The surface this nanobody covers is a largely hydrophobic patch formed by a helix, a neighbouring strand and their adjoining loops, with an acidic side chain on the helix. It belongs to a DUF2922 domain-containing protein from Bacillales. Every structure here is predicted, and every binding outcome is computed from those structures rather than measured.

Target sequence, possibly one domain of the protein: MAKTLEIQFLTENGKTASLTVDSPKEPIDTAAVKQAMEELIAADIFAGPSGKLVSVKGARVIDRNVTDYELV

Starting nanobody: EVQLVESGGRLVRTGGSLRLSCAASGRTDSIVIFGWFRQAPGKEREVVAAIVRRLDMKWHADFVKGRFTISRDNAKNTVYLQMNSLKPEDTAVYYCAAYGLIYPRHSERYWGQGTQVTVSS

Backbone model:
Amino acid sequence: MAKTLEIQFLTENGKTASLTVDSPKEPIDTAAVKQAMEELIAADIFAGPSGKLVSVKGARVIDRNVTDYELV
Amino acid sequence: EVQLVESGGRLVRTGGSLRLSCAASGRTDSIVIFGWFRQAPGKEREVVAAIVRRLDMKWHADFVKGRFTISRDNAKNTVYLQMNSLKPEDTAVYYCAAYGLIYPRHSERYWGQGTQVTVSS
């Protein structure tokens, strides 16, 4: 249920910048994801310590499952 | 060709809350990203939050994480910034921005006039 899509970019300083989308619509439309990432690069709205976003690095779904144990 | 009108900025006390609104009009179908920026006196403009229309992906700068939330009402072409737990350092003119892609390589960024947020101690 609590899946997260993490999209990763290379920055001008050679580092990785990541953004996340909670509860992504499935199945993952990889063309739409890539297009969104290219739109972010073109907009050039980020200027962090790692510099501007330069290119798409990748994307992944993080499916976090948690089982809690009560320790009495 | 795209007009952005911000509203909601005012004087508030530390710890208070505000909701900024940005109404977009004109040729809004070309807009792919909306953002909120701020500029304090003597400082460079900085991005506060952004929302990508494709996938409705939201991003917030670390200095507002957990306190500010960007959202969008697609039916009204309106973008919001909910600002909670305000601090004096949040005092700035807040600008709505929109980014559209115009082929073959022209990108357009549109700005609103800004709305003043002042946070007093």
């Amino acid at each position: 249920m609590a899946k997260t899509l993490e999209i990763q970019f290379l920055t001008e300083n050679g580092k990785t910048a990541s953004l996340t989308v909670d509860s992504p619509k499935e199945p993952i439309d990889t063309a739409a994801v890539k297009q969104a990432m290219e739109e972010l690069i073109a907009a050039d709205i980020f200027a962090g310590p790692s510099g501007k976003l330069v290119s798409v690095k990748g994307a992944r779904v993080i499916d976090r499952n948690v089982t809690d144990y009560e320790l009495v | 060709e795209v007009q952005l009108v911000e509203s909601g900025g005012r004087l508030v006390r530390t710890g208070g809350s505000l909701r900024l609104s940005c109404a977009a009009s004109g040729r809004t179908d070309s807009i792919v990203i909306f953002g909120w920026f701020r500029q304090a006196p003597g400082k460079e403009r900085e991005v506060v939050a952004a929302i990508v229309r494709r996938l409705d992906m939201k991003w917030h700068a670390d200095f507002v994480k957990g306190r500010f939330t960007i959202s969008r009402d697609n039916a009204k072409n309106t973008v919001y910034l909910q600002m909670n737990s305000l601090k004096p350092e949040d005092t700035a003119v807040y600008y709505c921005a929109a980014y559209g892609l115009i082929y073959p390589r022209h990108s357009e960024r549109y700005w609103g006039q800004g709305t003043q947020v002042t946070v007093s101690s």

Numbering is sequential along each chain, not an antibody scheme. In the binder's CDR1, Val32 meets target Glu39 and Ile33 meets target Leu40. In CDR2, Val52, Arg54 and Leu55 lie along the helix, with Arg54 forming a salt bridge to target Glu39, while Met57 and Trp59 reach the strand at target Leu19. In CDR3, Tyr99 rests against target Ala43. Each candidate mutates the template, meaning the best binder design so far, and is compared with it.

## Candidate 1

Arg54Lys/Trp59Val/Tyr99Phe leaves predicted binding about the same. Lys54 loses the salt bridge but hydrogen-bonds to target Gln35, Val59 keeps its predecessor's partners, and Phe99 shifts from target Ala43 to Ile45. Binder Val47 and Ala50 gain contact with target Phe46, so gains may offset losses. The template stays.

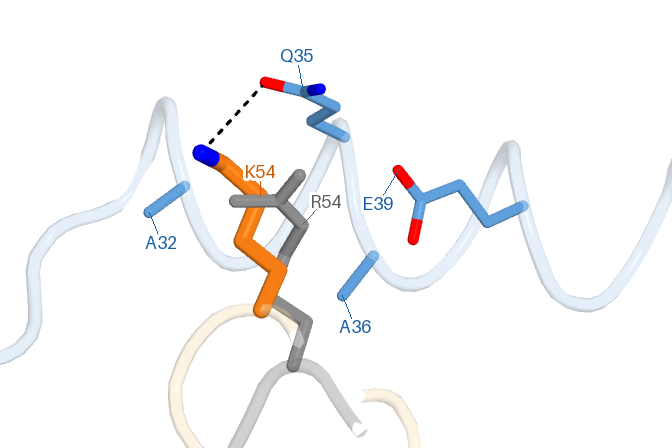
Arg54Lys beside target Ala32, Gln35, Ala36 and Glu39, with the old side chain gray, the new one orange and target residues blue. These views use one predicted model apiece and draw its polar contacts as dashes; the text goes by what most predictions agree on, which may be fewer bonds.

## Candidate 2

Lys58Ala/Ser107Ala is predicted to boost binding. In CDR2, position 58 only grazes target Thr20 with either side chain. In CDR3, Ala107 settles against target Ala42, which serine hardly reaches. That small nonpolar contact may help, although neither mutation is tested alone. Both enter the template.

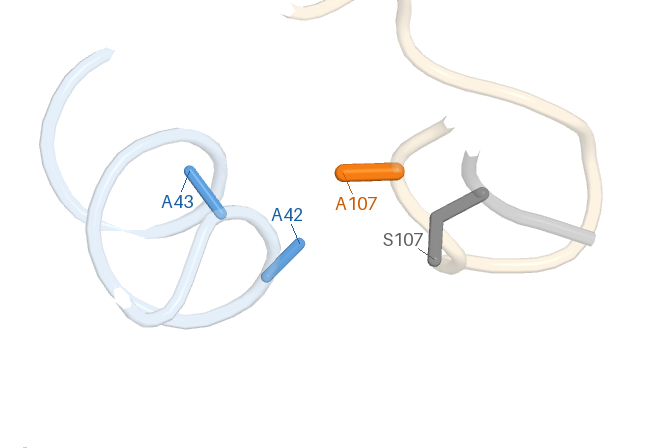
Ser107Ala beside target Ala42 and Ala43.

## Candidate 3

With Ile33Val/Trp59Tyr, predicted binding is much weaker. Valine, one carbon shorter, loses the close fit against target Leu40, whereas Tyr59 keeps target Phe46 and adds Leu19. Lost hydrophobic packing at 33 is a plausible cause, and a new salt bridge from binder Arg109 to target Asp44 does not rescue the pair.

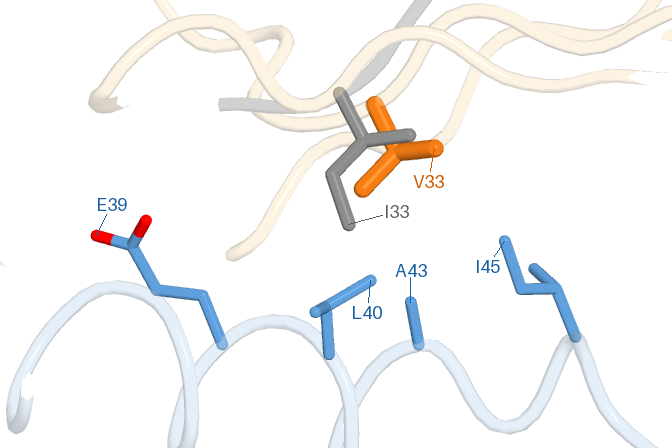
Ile33Val near target Glu39, Leu40, Ala43 and Ile45.

## Candidate 4

Tyr99Trp makes no appreciable difference to the modelled interaction. The larger ring still lies against target Ala43 and Ile45 and adds a hydrogen bond to the Ala43 backbone. An extra hydrogen bond need not pay, since its partners give up bonds to water. The template keeps tyrosine.

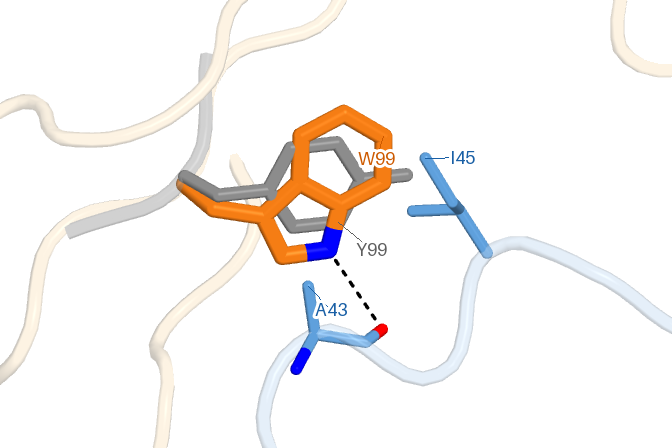
Tyr99Trp beside target Ala43 and Ile45.

## Candidate 5

Arg54Glu/Ala58Gly is far less likely to bind, by the model. No reliable placement of the binder emerges, so the new contacts are unknown. Glutamate would turn the attraction to target Glu39 into repulsion, and glycine, replacing an alanine at the edge of target Thr20, might loosen CDR2.

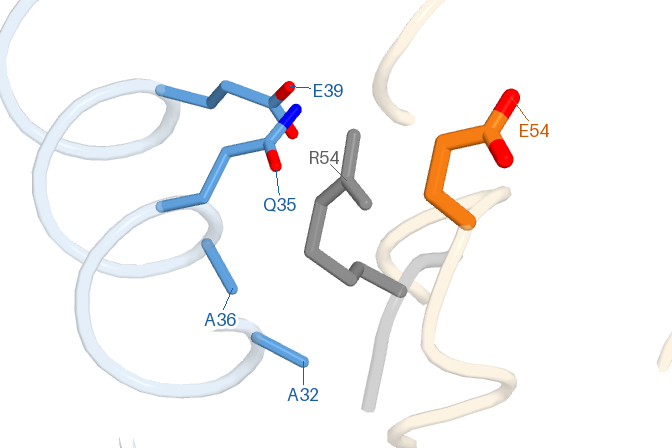
Arg54Glu with target Ala32, Gln35, Ala36 and Glu39.

## Candidate 6

Val52Ala/Met57Phe/Arg105Ala is predicted to diminish binding sharply, and the binder's position becomes uncertain. In the template, Val52 contacts target Leu40, Met57 contacts target Val21, and CDR3's Arg105 skims target Ala42. Alanine at 52 could leave a cavity and a rigid ring at 57 could crowd the strand, but these effects cannot be separated.

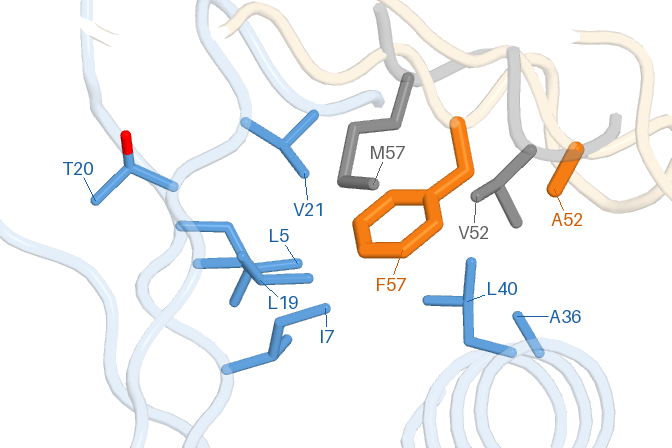
Met57Phe and Val52Ala near target Leu19, Val21, Ala36 and Leu40.

## Candidate 7

After Ile31Val, predicted binding is essentially unchanged. Neither side chain at this CDR1 position touches the target consistently, which fits the result. Contacts appear elsewhere, including binder Phe37 with target Ile45, but the mutation is not carried forward.

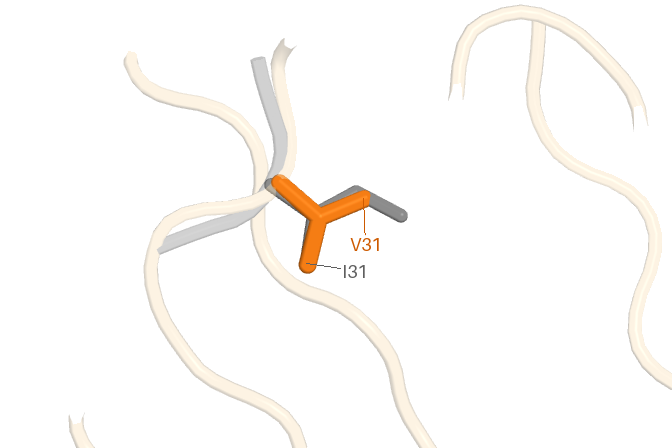
Ile31Val, with no target residue close enough to draw.

## Candidate 8

The modelled interaction gets much weaker with Ile33Trp, and no dependable bound arrangement is found. As a single mutation, this shows that position 33 is sensitive in its own right. Isoleucine fits against target Leu40, and the space there is probably too tight for an indole ring.

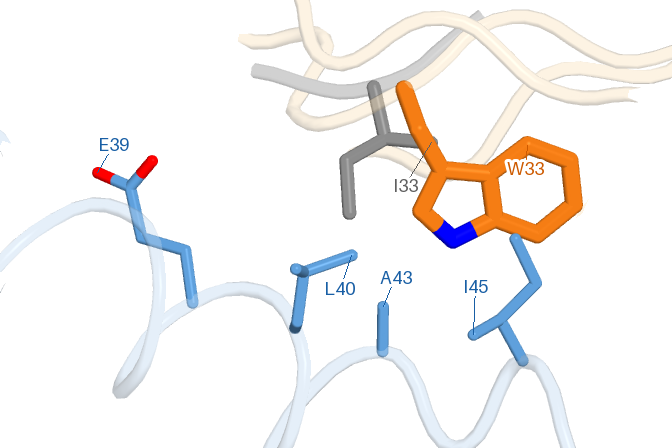
Ile33Trp with target Glu39, Leu40, Ala43 and Ile45.

## Candidate 9

For Val32Met/Arg54Lys/Arg105Phe, predicted binding is far weaker. Met32 still meets target Glu39, Lys54 stays on the helix without the salt bridge, and Phe105 loses a marginal contact with target Ala42. Lys54 also lacks the bridge in candidate 1, which holds level, so that loss alone does not explain this drop.

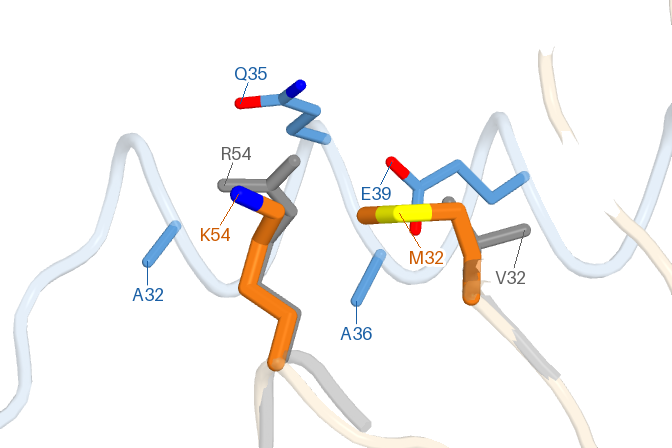
Arg54Lys and Val32Met beside target Ala32, Gln35, Ala36 and Glu39.

## Candidate 10

By the model, Ile33Glu/Arg54Lys is much less likely to bind. The complex is too uncertain for its contacts to be read. Glutamate would put a negative charge against target Leu40 and near target Glu39, probably a costly setting, while lysine may again forfeit the salt bridge.

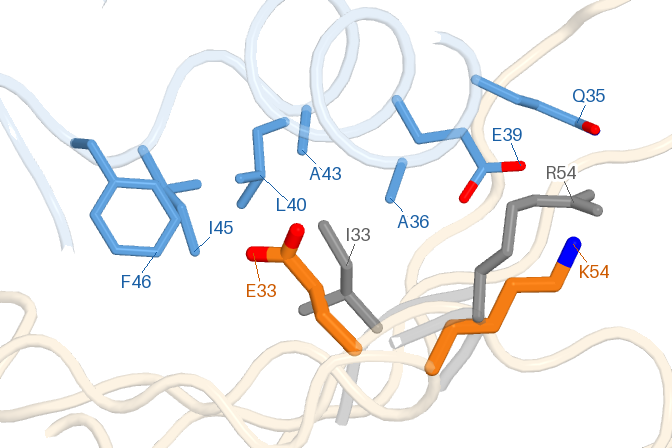
Arg54Lys and Ile33Glu near target Gln35, Glu39, Leu40 and Ile45.

## Candidate 11

Val52His is predicted to diminish binding greatly. Histidine trades valine's contact with target Leu40 for one with Ala36 and a hydrogen bond to Glu39. Meanwhile binder Arg54 loses its packing along the helix. A polar ring here seems both to give up a hydrophobic contact and to dislodge a neighbour.

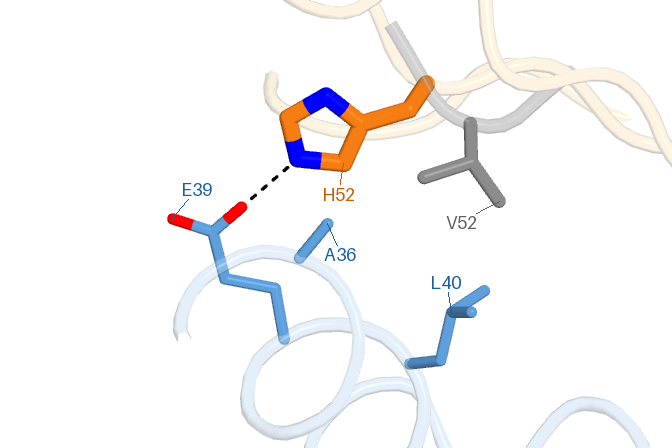
Val52His beside target Ala36, Glu39 and Leu40.

## Candidate 12

With Val52Ile/Tyr99Phe/Pro104Lys, the modelled interaction gets stronger. Ile52 keeps target Leu40, Phe99 keeps target Ala43 and Ile45, and Lys104 in CDR3 brushes target Ala42, where proline has no steady contact. Binder framework residues Phe37 and Val47 now meet target Ile45 and Phe46, respectively. Fuller hydrophobic packing may be the reason, though no single mutation can be credited. All three join the template.

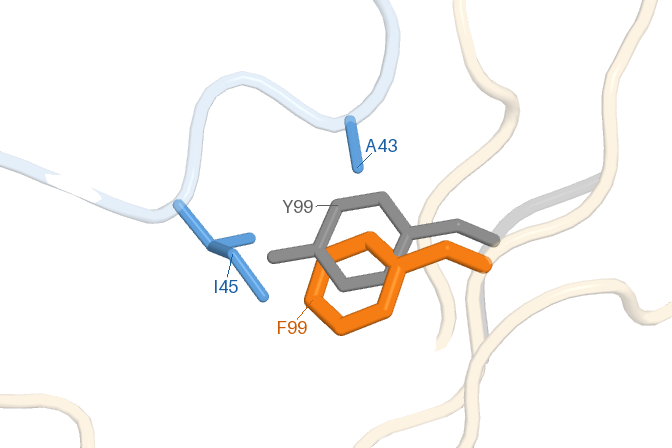
Tyr99Phe beside target Ala43 and Ile45.

## Candidate 13

Arg54Leu/Trp59Met/Ala107Trp makes predicted binding much weaker, leaving no trustworthy docked structure. Leucine cannot reproduce arginine's polar bonds to target Gln35 and Glu39, methionine removes the ring lying on target Leu19 and Phe46, and tryptophan may crowd target Ala42 and Ala43. Any of these could contribute.

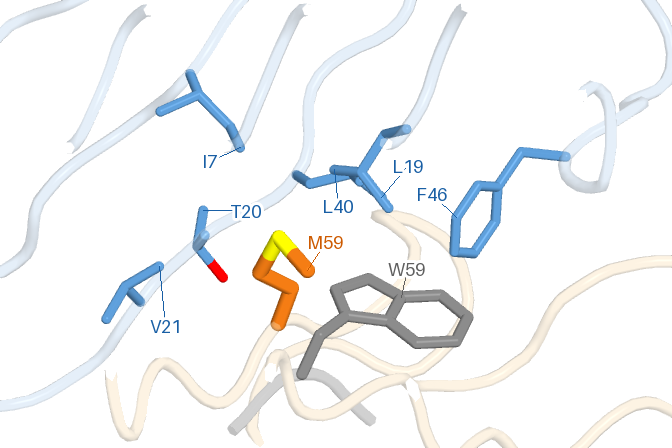
Trp59Met with target Leu19, Val21, Leu40 and Phe46.

## Candidate 14

The model finds Arg54Trp/Trp59Ile far less likely to bind. Ile59 retains target Leu19 and Phe46 and adds Leu40, but Trp54 makes no lasting contact, and binder Leu55 lets go of target Val33 and Ala36. The damage appears to centre on CDR2's hold on the helix.

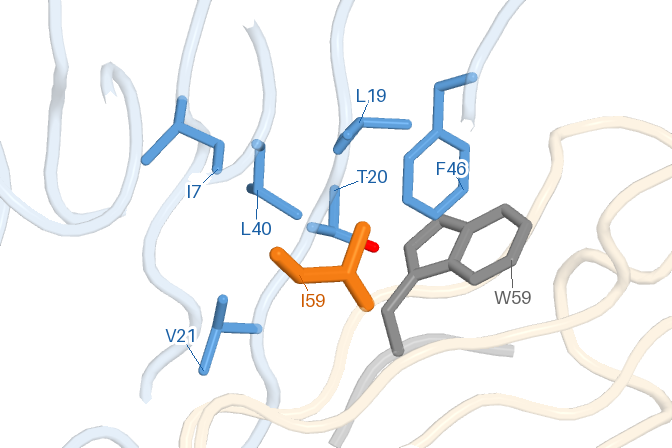
Trp59Ile near target Leu19, Leu40 and Phe46.

## Candidate 15

With Met57Gly, predicted binding is stronger. Methionine presses against target Leu5, Val21 and Pro24, whereas glycine only skirts the stretch from Val21 to Pro24. Binder Leu55 gains a backbone-to-backbone hydrogen bond with target Lys25, and binder Ile52 reaches target Val21, although binder Asp56 loses its salt bridge to that lysine. Removing the side chain probably lets CDR2 sit closer. Gly57 enters the template.

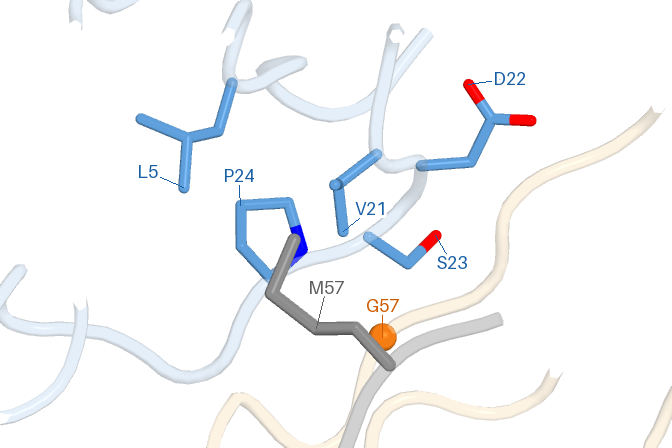
Met57Gly beside target Leu5, Val21, Asp22, Ser23 and Pro24.

## Candidate 16

His106Ser leaves the modelled interaction about level. This CDR3 position has no stable contact with the target before or after, so there is apparently little to gain or lose. The template keeps histidine.

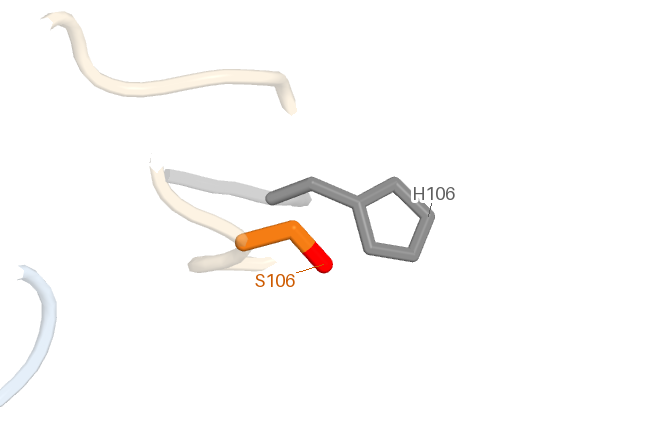
His106Ser, with no target residue near enough to show.

## Candidate 17

Arg54Leu/Phe99Trp is predicted to diminish binding. Leu54 holds target Gln35 and Ala36 but loses Ala32 and the Glu39 salt bridge. Trp99 keeps its packing and hydrogen-bonds to the backbone of target Ala43, while binder Arg109 loses its own bond there. Since Trp99 is tolerated in candidate 4, on an earlier template, Leu54 is the likelier cause.

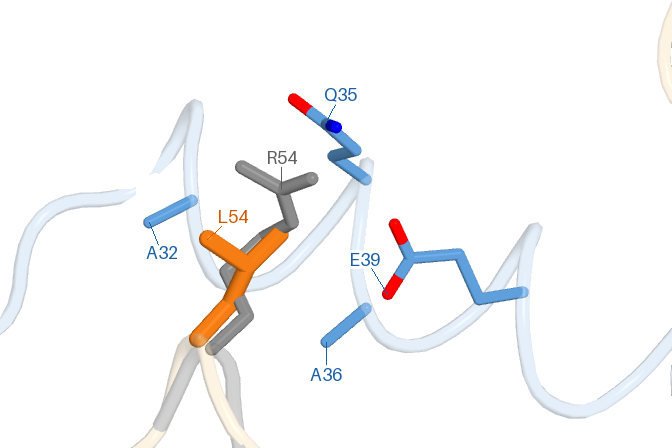
Arg54Leu beside target Ala32, Gln35, Ala36 and Glu39.

## Candidate 18

With Ile33Thr/Arg54Ser/Phe99Ser, the modelled interaction gets far weaker. Thr33 contacts target Ile45 in place of Leu40, Ser54 scarcely reaches the helix and has no salt bridge, and Ser99 only grazes target Ala43 and Ile45. Small polar side chains probably leave these sites underfilled.

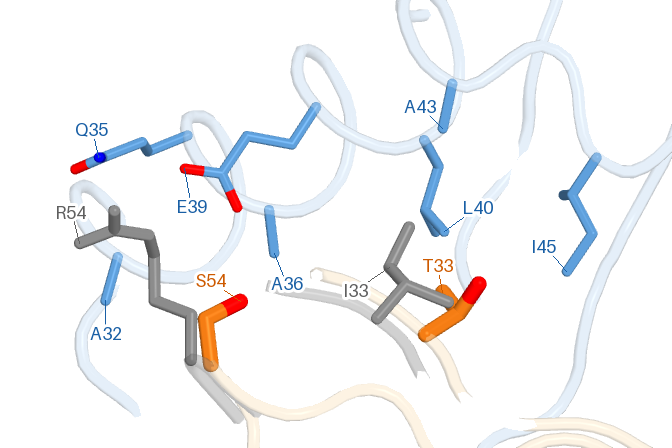
Arg54Ser and Ile33Thr near target Ala36, Glu39, Leu40 and Ile45.

## The resulting design

The best design is candidate 15, which carries Val52Ile/Met57Gly/Lys58Ala/Tyr99Phe/Pro104Lys/Ser107Ala. Its predicted binding is far stronger than that of the starting nanobody, and its interface is modelled with moderate confidence.

Final sequence: EVQLVESGGRLVRTGGSLRLSCAASGRTDSIVIFGWFRQAPGKEREVVAAIIRRLDGAWHADFVKGRFTISRDNAKNTVYLQMNSLKPEDTAVYYCAAFGLIYKRHAERYWGQGTQVTVSS

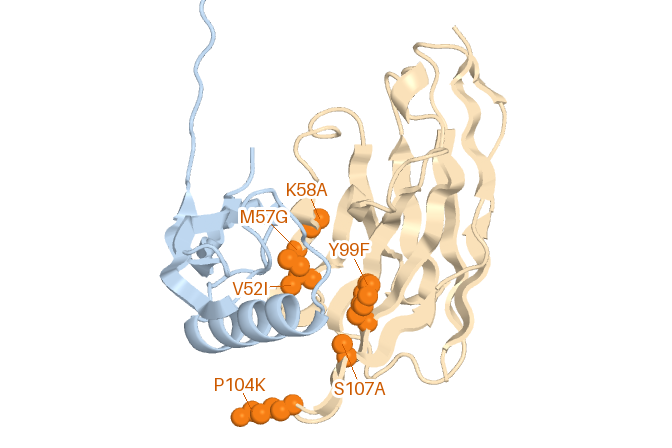
The final complex, with the target pale blue, the binder pale orange and side chains that differ from the start as orange spheres.

## What this target wants

The predictions favor medium-sized aliphatic side chains against target Leu40: isoleucine at binder position 33, and isoleucine or valine at 52. Along the helix they favor arginine at 54, whose long side chain supplies both packing and a salt bridge to target Glu39. Every candidate replacing it fares worse, except one lysine combination that holds level.

Beside the strand, they favor glycine at 57, with alanine at 58 retained as part of a pair. In the final model, binder Leu55 and Ala58 form backbone hydrogen bonds with target Lys25 and Asp22, respectively. An aromatic residue at 99 covers target Ala43 and Ile45, with tyrosine, phenylalanine and tryptophan all tolerated. Binder Trp59, Phe37 and Val47 complete the hydrophobic cover over target Leu19, Ile45 and Phe46, although position 59 is never varied alone and accepts valine in one combination.

The predictions argue against bulky or polar replacements at 33 and 52 and, less directly, against shrinking either one or placing a negative charge near target Glu39. An added hydrogen bond or salt bridge is no assurance of better predicted binding, especially when the packing against target Leu40 is lost.